# An antibody Fv against a Chloroflexota thioredoxin family protein

A loop cysteine, the first of a Cys-x-x-Cys motif, marked the site on this target, a thioredoxin family protein from Chloroflexota. All structures and effects on binding here were a model's predictions, not measurements.

Target: MLTIKVLGTGCANCTRLEERVRKIVNDRGLQAEIEKVTDYGQMMRWNILRTPGLVVDDVLVVSGRMPSEDEITNWLAK

Starting Fv: VH: EVQLVQSGAELKKPGESLKISCKASGYSFTDYYIVWVRQMPGEGLEWMGSIDPERSKTRYSLSFEGRVTFSVDKSTTTAYLQWSSLKVSDSAIYYCARQEELPILSFVLDPWGQGTLVTVSS VL: DIVMTQSPSSLSASVGDRVTITCRASQSIYILLNWYQQKPGKAPKVLIYAADKLQSGIPSRFSGSGSGSHFTLTISSLQPEDFATYYCQESYSVPEFTFGQGTKVEIK

Folding the sequences together gives this model.
Amino acid sequence: MLTIKVLGTGCANCTRLEERVRKIVNDRGLQAEIEKVTDYGQMMRWNILRTPGLVVDDVLVVSGRMPSEDEITNWLAK
Amino acid sequence: EVQLVQSGAELKKPGESLKISCKASGYSFTDYYIVWVRQMPGEGLEWMGSIDPERSKTRYSLSFEGRVTFSVDKSTTTAYLQWSSLKVSDSAIYYCARQEELPILSFVLDPWGQGTLVTVSS
Amino acid sequence: DIVMTQSPSSLSASVGDRVTITCRASQSIYILLNWYQQKPGKAPKVLIYAADKLQSGIPSRFSGSGSGSHFTLTISSLQPEDFATYYCQESYSVPEFTFGQGTKVEIK
């Protein structure tokens, strides 16, 4: 069971990232719990500078840019 | 140069419809929300709401929900604010602004359009 | 629903004076508070973001401080071009915002 958090404060790329993650999870039949995190206090636990952020099983794998579908797929497969 | 250029002043009568424009240039239009702000004569700034230009998804302040409609045209990188039936109380200056993200997780409105004066009088 | 309250509503000061404007939030907003300047007949522009960070191109006589629910904007030596209305704005509620009611600064 993957735990996935999309860190965002309502930015356009935050929505794009969430959609891309949900598509990959669905297309690959992954068992995952996906949460969008918008609270400043919660996001600062990860020390991010800019949105969007992606957390996979409590590890921040990217922030401040849009990752490729290949990058996301690799992070979710591990 | 990042710019928002708004349509000109409007003189209207109560009950008329109106659509004003905000033309964006100098940046990737769909990467940033557009925010609308009202300023009534001699008063402060009021957030009216925002639109996600990629998805046309809107969010309205409670004061403005049902009163106005936001829209965008991605091909002309233009945002719109419209009323189906104007009231005298809609007389104000209306600004568009880009919602920008600055470090750390700080959202500001930058830049702003020059404002559109809307006057509604019998 | 966050209420932002500025004080004073207006003030008059002389060139060279130190001016302080306060902004209070109805709940903690951490450091997510911005300050804007609006000159008569012009659109607002951002002065300060994240409570105390000076926007590029803004003179260093402007400074901000505070966190949580109490914030200040200070003009260390008021200049004639500083005649304007100043607004605080919280960005904690993004994509929703709230502005303070404004503080009008008049030069004697």

Binder residues are prefixed VH or VL and numbered sequentially along each chain, not by an antibody scheme; unprefixed residues are the target's. Cys11 and its loop led into a helix bearing Arg16 and Glu19. The rest of the site comprised a helix carrying Tyr40, Met43 and Met44, and the loop from Ile48 to Thr51. Each mutant was made from, and compared with, the best design so far, called the working design.

## VH Tyr33→Asn

VH Tyr33, in CDR-H1, packed against Gly10, Cys11 and Ala12 and hydrogen-bonded to the Gly10 backbone. With asparagine there, predicted affinity decreased. The hydrogen bond survived but the packing did not, suggesting that the ring's coverage of the loop mattered.

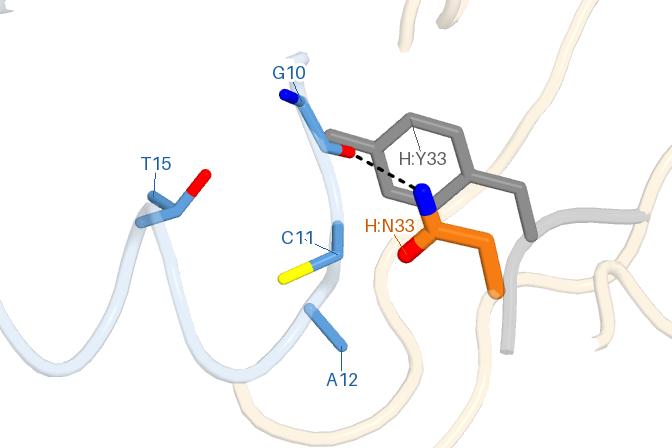
VH Tyr33→Asn beside Gly10, Cys11, Ala12 and Thr15, with the old side chain gray, the new one orange and target residues blue. In every panel, a dashed line is a polar contact in that particular model; some don't hold up in repeat predictions, and the text doesn't count them.

## VH Leu102→Phe + VL Leu32→Lys

VH Leu102, in CDR-H3, grazed Arg50, while VL Leu32, in CDR-L1, rested on Tyr40. The modelled complex appeared far less stable than the working design's, and no reliable pose emerged. A charge against Tyr40 may have been costly, but the mutations were not separated.

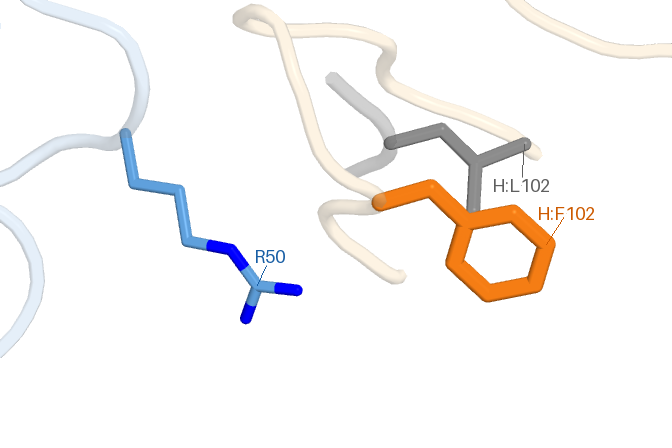
VH Leu102→Phe near Arg50.

## VH Asp31→Glu + VH Glu101→Asp

VH Asp31 formed a salt bridge with Arg16. VH Glu101, in CDR-H3, packed against and hydrogen-bonded to Arg50 and Thr51. The predicted interaction suffered, and the mutant could not be placed with confidence. Both charges were preserved, so side-chain reach probably mattered at one position or both.

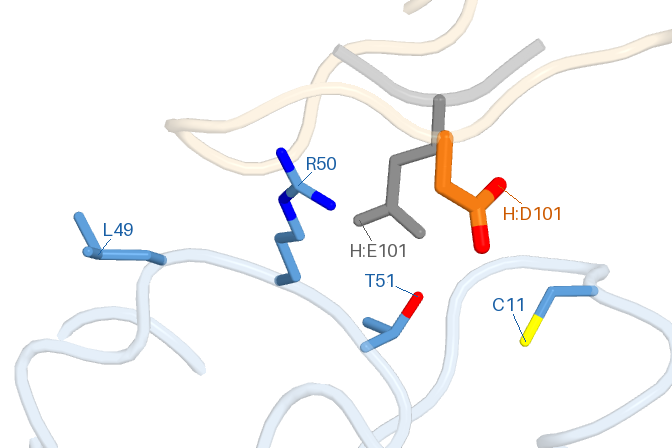
VH Glu101→Asp with Cys11, Leu49, Arg50 and Thr51.

## VH Asp31→Glu + VH Tyr33→Ala

VH Asp31 paired with Arg16, and VH Tyr33 covered the cysteine loop. These mutations were predicted to make the binder far inferior to the working design. Its pose was uncertain. Alanine could presumably neither cover the loop nor replace the tyrosine's hydrogen bond, though the longer acid may have contributed.

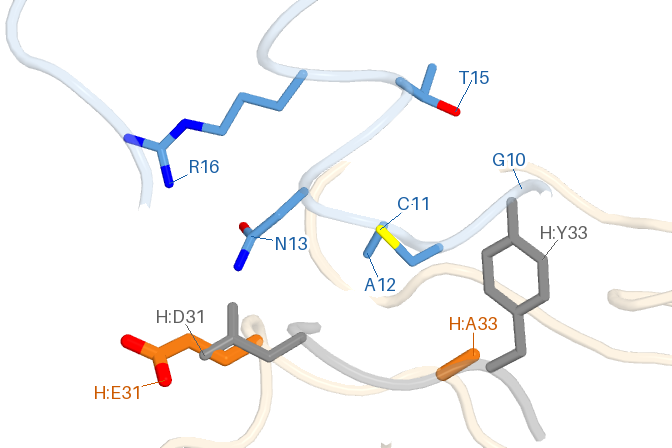
VH Tyr33→Ala + VH Asp31→Glu beside Gly10 to Asn13, Thr15 and Arg16.

## VH Leu105→Lys

VH Leu105, in CDR-H3, nestled among Tyr40, Met43, Met44, Ile48, Leu49 and Arg50, and made a backbone hydrogen bond with Leu49. With lysine, computed affinity fell sharply and no convincing pose remained. This largely hydrophobic pocket probably could not compensate for burying a charge.

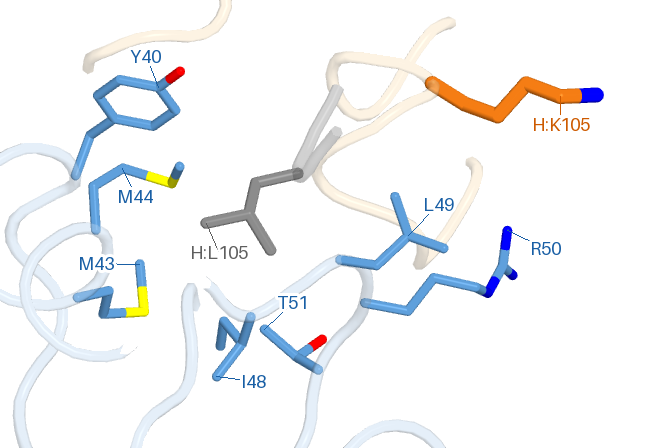
VH Leu105→Lys, overlaid on the working design's pose, among Tyr40, Met43, Met44 and Ile48 to Thr51.

## VH Arg55→Tyr + VL Tyr30→Asn

VH Arg55, in CDR-H2, lay on Thr15 and formed a salt bridge with Glu19, despite the like charge of Arg16 nearby. VL Tyr30 packed on Tyr40 and Gly41. Predicted affinity dropped. The new tyrosine leaned on Arg16, which traded VH Asp31 for VH Asp52, and the asparagine touched only Tyr40. Losing the Glu19 bridge or the Gly41 contact could have explained the decline.

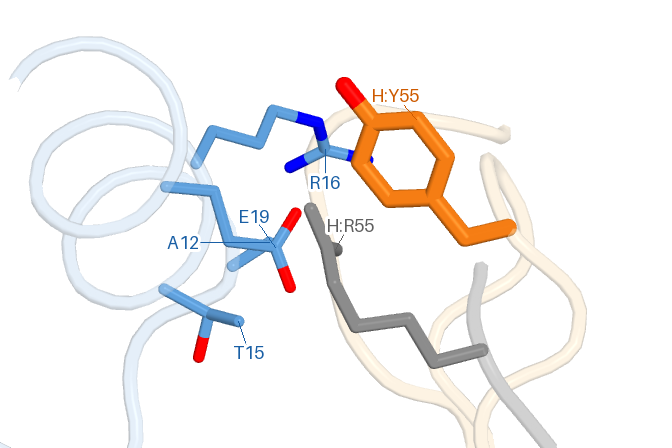
VH Arg55→Tyr with Ala12, Thr15, Arg16 and Glu19.

## VH Leu105→Pro

VH Leu105 filled the pocket by Met43 and bonded to the Leu49 backbone. With proline, the modelled complex looked much less stable and had no trustworthy pose. Proline lacks both leucine's reach and a backbone NH, and it may also have distorted CDR-H3.

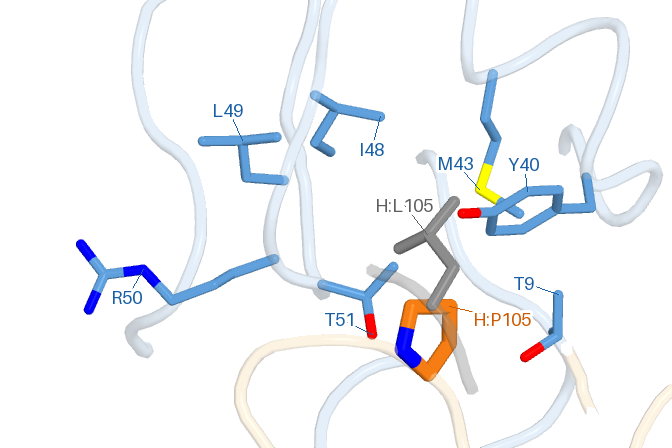
VH Leu105→Pro with Thr9, Tyr40, Met43 and Ile48 to Thr51.

## VH Tyr32→Glu + VL Tyr30→Arg

VH Tyr32 only brushed Ala12, whereas VL Tyr30 lay against Tyr40 and Gly41. The computed interaction weakened. The glutamate stayed peripheral, and the arginine kept Tyr40 but lost Gly41. As with asparagine, this hinted that a ring suited VL position 30, although neither replacement was tested alone.

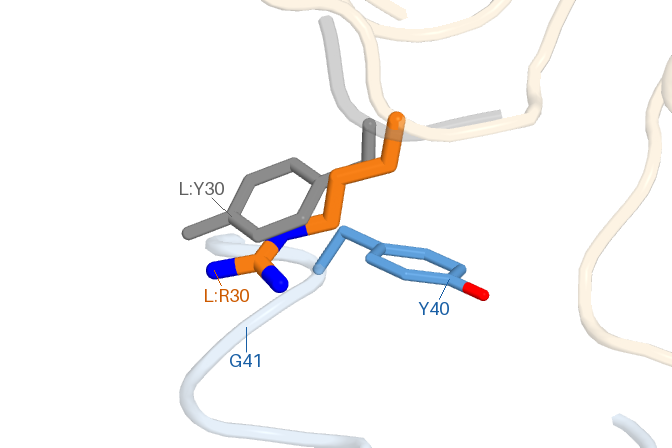
VL Tyr30→Arg beside Tyr40 and Gly41.

## VH Glu101→Ser + VH Leu102→Ser

VH Glu101 gripped Arg50 and Thr51, and VH Leu102 skimmed Arg50. The serines left a binder expected to be inferior to the working design. They made only glancing contacts, with Cys11 and Thr51 respectively. VH Leu105 shifted toward Thr51, losing Ile48, Arg50 and its bond to Leu49, so the original pair probably helped seat CDR-H3.

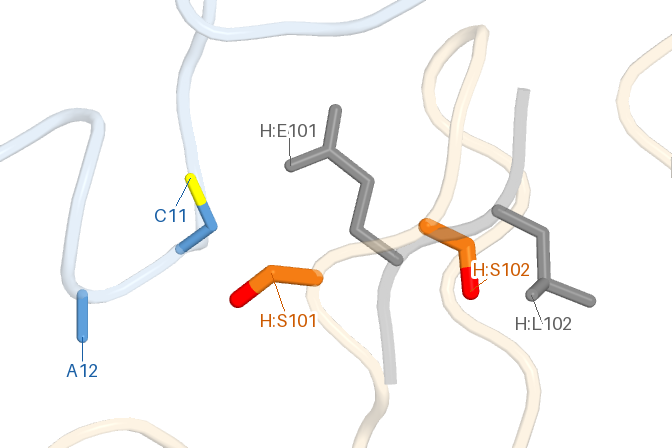
VH Glu101→Ser + VH Leu102→Ser near Cys11 and Ala12, with the old binder overlaid on the new pose.

## VL Leu32→Phe

VL Leu32 packed against Tyr40. With phenylalanine, predicted affinity fell steeply, and the model settled on no dependable pose. Given the earlier lysine mutant, the position seemed to need a compact nonpolar side chain; greasiness alone was evidently insufficient.

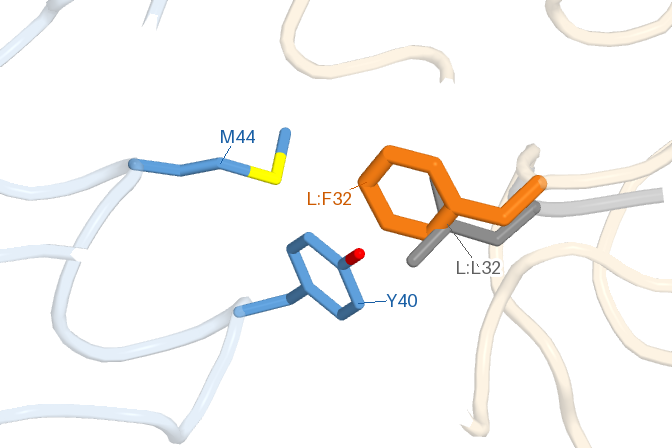
VL Leu32→Phe near Tyr40 and Met44.

## VH Ile104→Tyr

VH Ile104, in CDR-H3, touched Met44 and Leu49. With tyrosine, predicted affinity increased, and this mutant became the working design. The tyrosine gave up Met44 but stayed on Leu49 and gained a backbone hydrogen bond to it. Removing the β-branched side chain may have let the two backbones pair more closely.

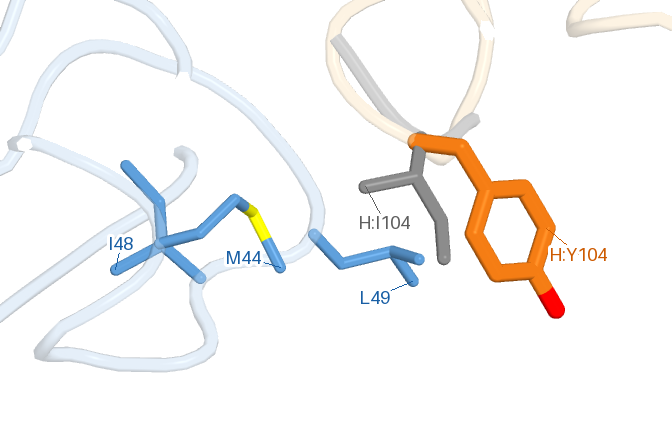
VH Ile104→Tyr with Met44, Ile48 and Leu49.

## VH Arg55→Asp + VL Val94→Pro

VH Arg55 bridged to Glu19, and VL Val94, in CDR-L3, by now barely reached Thr9. The modelled complex appeared less stable than the working design's. The proline packed on Thr9 and Gly10, but the aspartate faced the like charge of Glu19, and Arg16 swapped its bridges with VH Asp31 and VH Glu54 for one with VH Asp52. The charge reversal was the likelier cause.

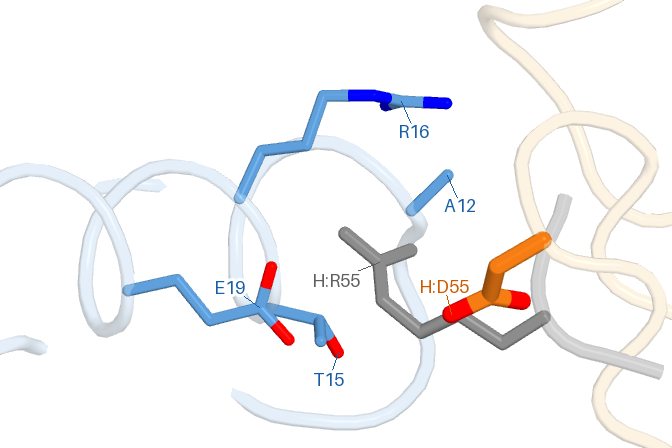
VH Arg55→Asp with Ala12, Thr15, Arg16 and Glu19.

## VH Tyr33→Arg

VH Tyr33 lay across Gly10, Cys11 and Ala12. The predicted interaction suffered badly with arginine, which merely grazed Gly10 and Ala12. Together with the asparagine and alanine mutants, this suggested that the loop needed a broad, flat surface that a long charged chain could not supply.

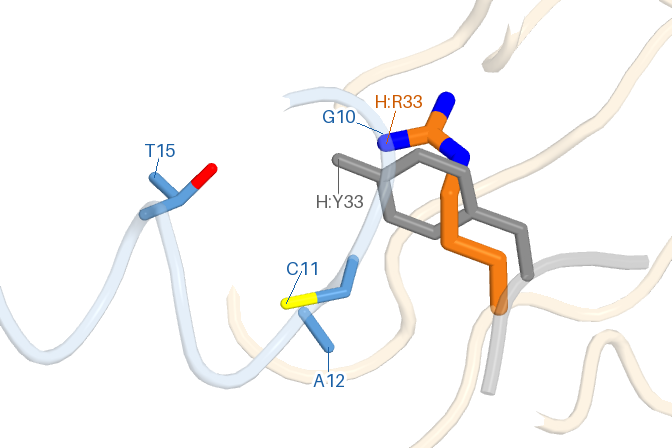
VH Tyr33→Arg beside Gly10, Cys11, Ala12 and Thr15.

## VH Glu54→Asp + VH Arg55→Asp

These CDR-H2 neighbours formed salt bridges with Arg16 and Glu19, respectively. The aspartates made the binder inferior in the prediction. VH Asp54 still paired with Arg16, but VH Asp55 found no lasting partner. Packing of VH Tyr33 on Gly10 and VL Tyr92 on Tyr40 also lapsed. The missing Glu19 bridge was a plausible cause, shared by every mutant at VH position 55.

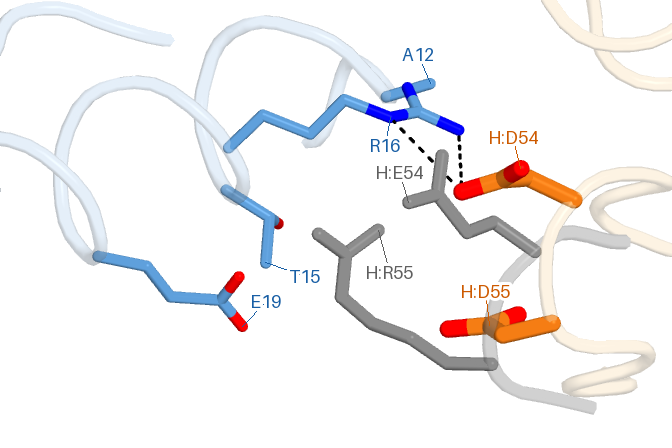
VH Glu54→Asp + VH Arg55→Asp with Ala12, Thr15, Arg16 and Glu19.

## VH Glu54→Tyr + VH Leu105→Tyr

VH Glu54 paired with Arg16. VH Leu105 contacted Tyr40, Met43, Ile48 and Arg50 and bonded to the Leu49 backbone. Computed affinity fell a long way. VH Tyr54 packed on Arg16 with no salt bridge. VH Tyr105 occupied the pocket and hydrogen-bonded to the Met43 and Ile48 backbones, but lost the Leu49 bond. The new contacts apparently could not offset those losses, and neither mutation could be singled out.

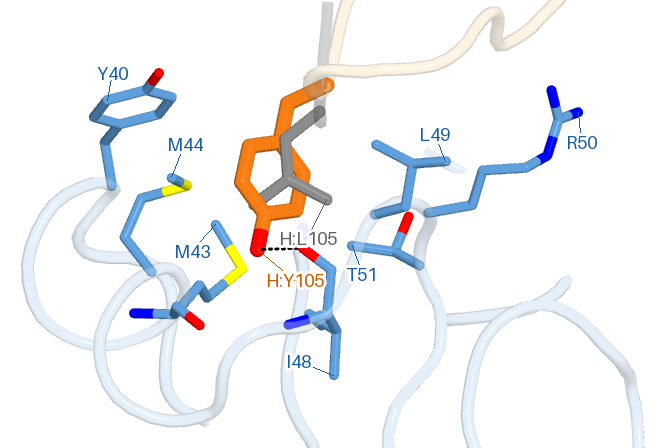
VH Leu105→Tyr among Tyr40, Met43, Met44 and Ile48 to Thr51.

## VL Phe97→Leu

VL Phe97, in CDR-L3, had no persistent contact with the target. With leucine, predicted affinity stayed about the same, and the mutation was not kept. Leucine made no steady contact either, which probably explained the indifference.

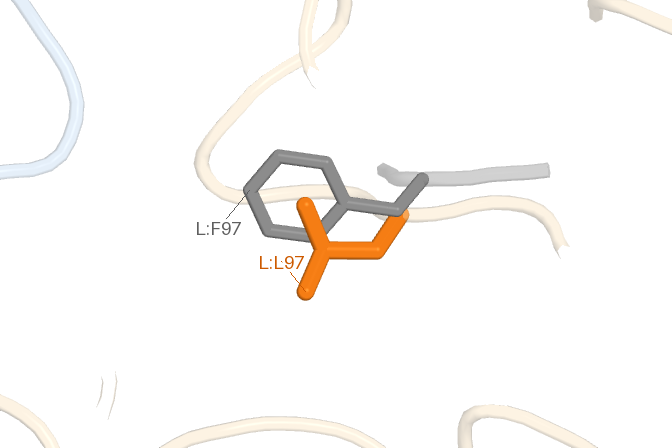
VL Phe97→Leu, with no target residue close enough to draw.

## VL Tyr92→Ile + VL Val94→Pro

In CDR-L3, VL Tyr92 packed on Tyr40 and hydrogen-bonded to Asp39, while VL Val94 grazed Thr9. The modelled complex appeared more stable than the working design's, and both mutations were kept. The isoleucine retained Tyr40 without the Asp39 bond. The proline packed on Thr9 and made a backbone hydrogen bond with Gly10, presumably through its carbonyl. It may have stiffened the loop usefully, but it had also appeared in a weaker mutant, so the credit belonged to the pair.

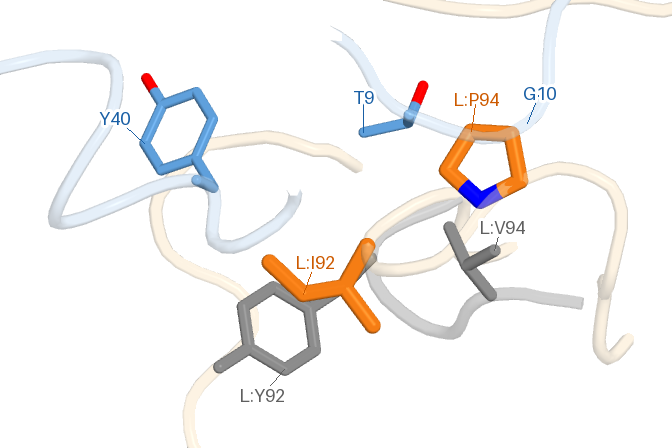
VL Tyr92→Ile + VL Val94→Pro with Thr9, Gly10 and Tyr40, the old binder overlaid on the new pose.

## The final design

The best design carried VH Ile104→Tyr + VL Tyr92→Ile + VL Val94→Pro. It was predicted to bind far better than the starting Fv, with a confidently modelled interface.

Final Fv: VH: EVQLVQSGAELKKPGESLKISCKASGYSFTDYYIVWVRQMPGEGLEWMGSIDPERSKTRYSLSFEGRVTFSVDKSTTTAYLQWSSLKVSDSAIYYCARQEELPYLSFVLDPWGQGTLVTVSS VL: DIVMTQSPSSLSASVGDRVTITCRASQSIYILLNWYQQKPGKAPKVLIYAADKLQSGIPSRFSGSGSGSHFTLTISSLQPEDFATYYCQESISPPEFTFGQGTKVEIK

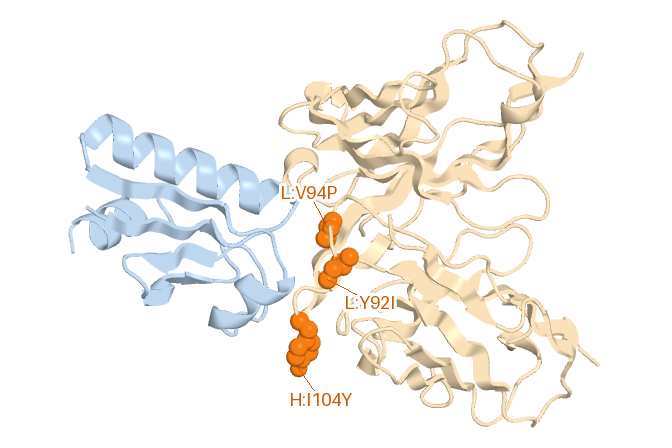
The final complex, with the target pale blue, the binder pale orange and side chains that differ from the start as orange spheres.

## What the target wants

The predictions favored nonpolar packing flanked by matched charges. They preferred leucine at VH 105 in the pocket by Met43, tyrosine at VH 104 with both backbones bonded to Leu49, and the VH Tyr33 ring over the cysteine loop. Tyr40 was best served by VL Tyr30, a compact VL Leu32 and VL Ile92, the last paired with VL Pro94 against Thr9 and Gly10.

On less isolated evidence, they favored keeping VH Glu101 to reach Arg50 and Thr51, the acids VH Asp31 and VH Glu54 for Arg16, and VH Arg55 for Glu19. They argued against charge or proline at VH 105, charge or extra bulk at VL 32, losing the ring at VH 33, shortening VH 101, and placing an acid opposite Glu19.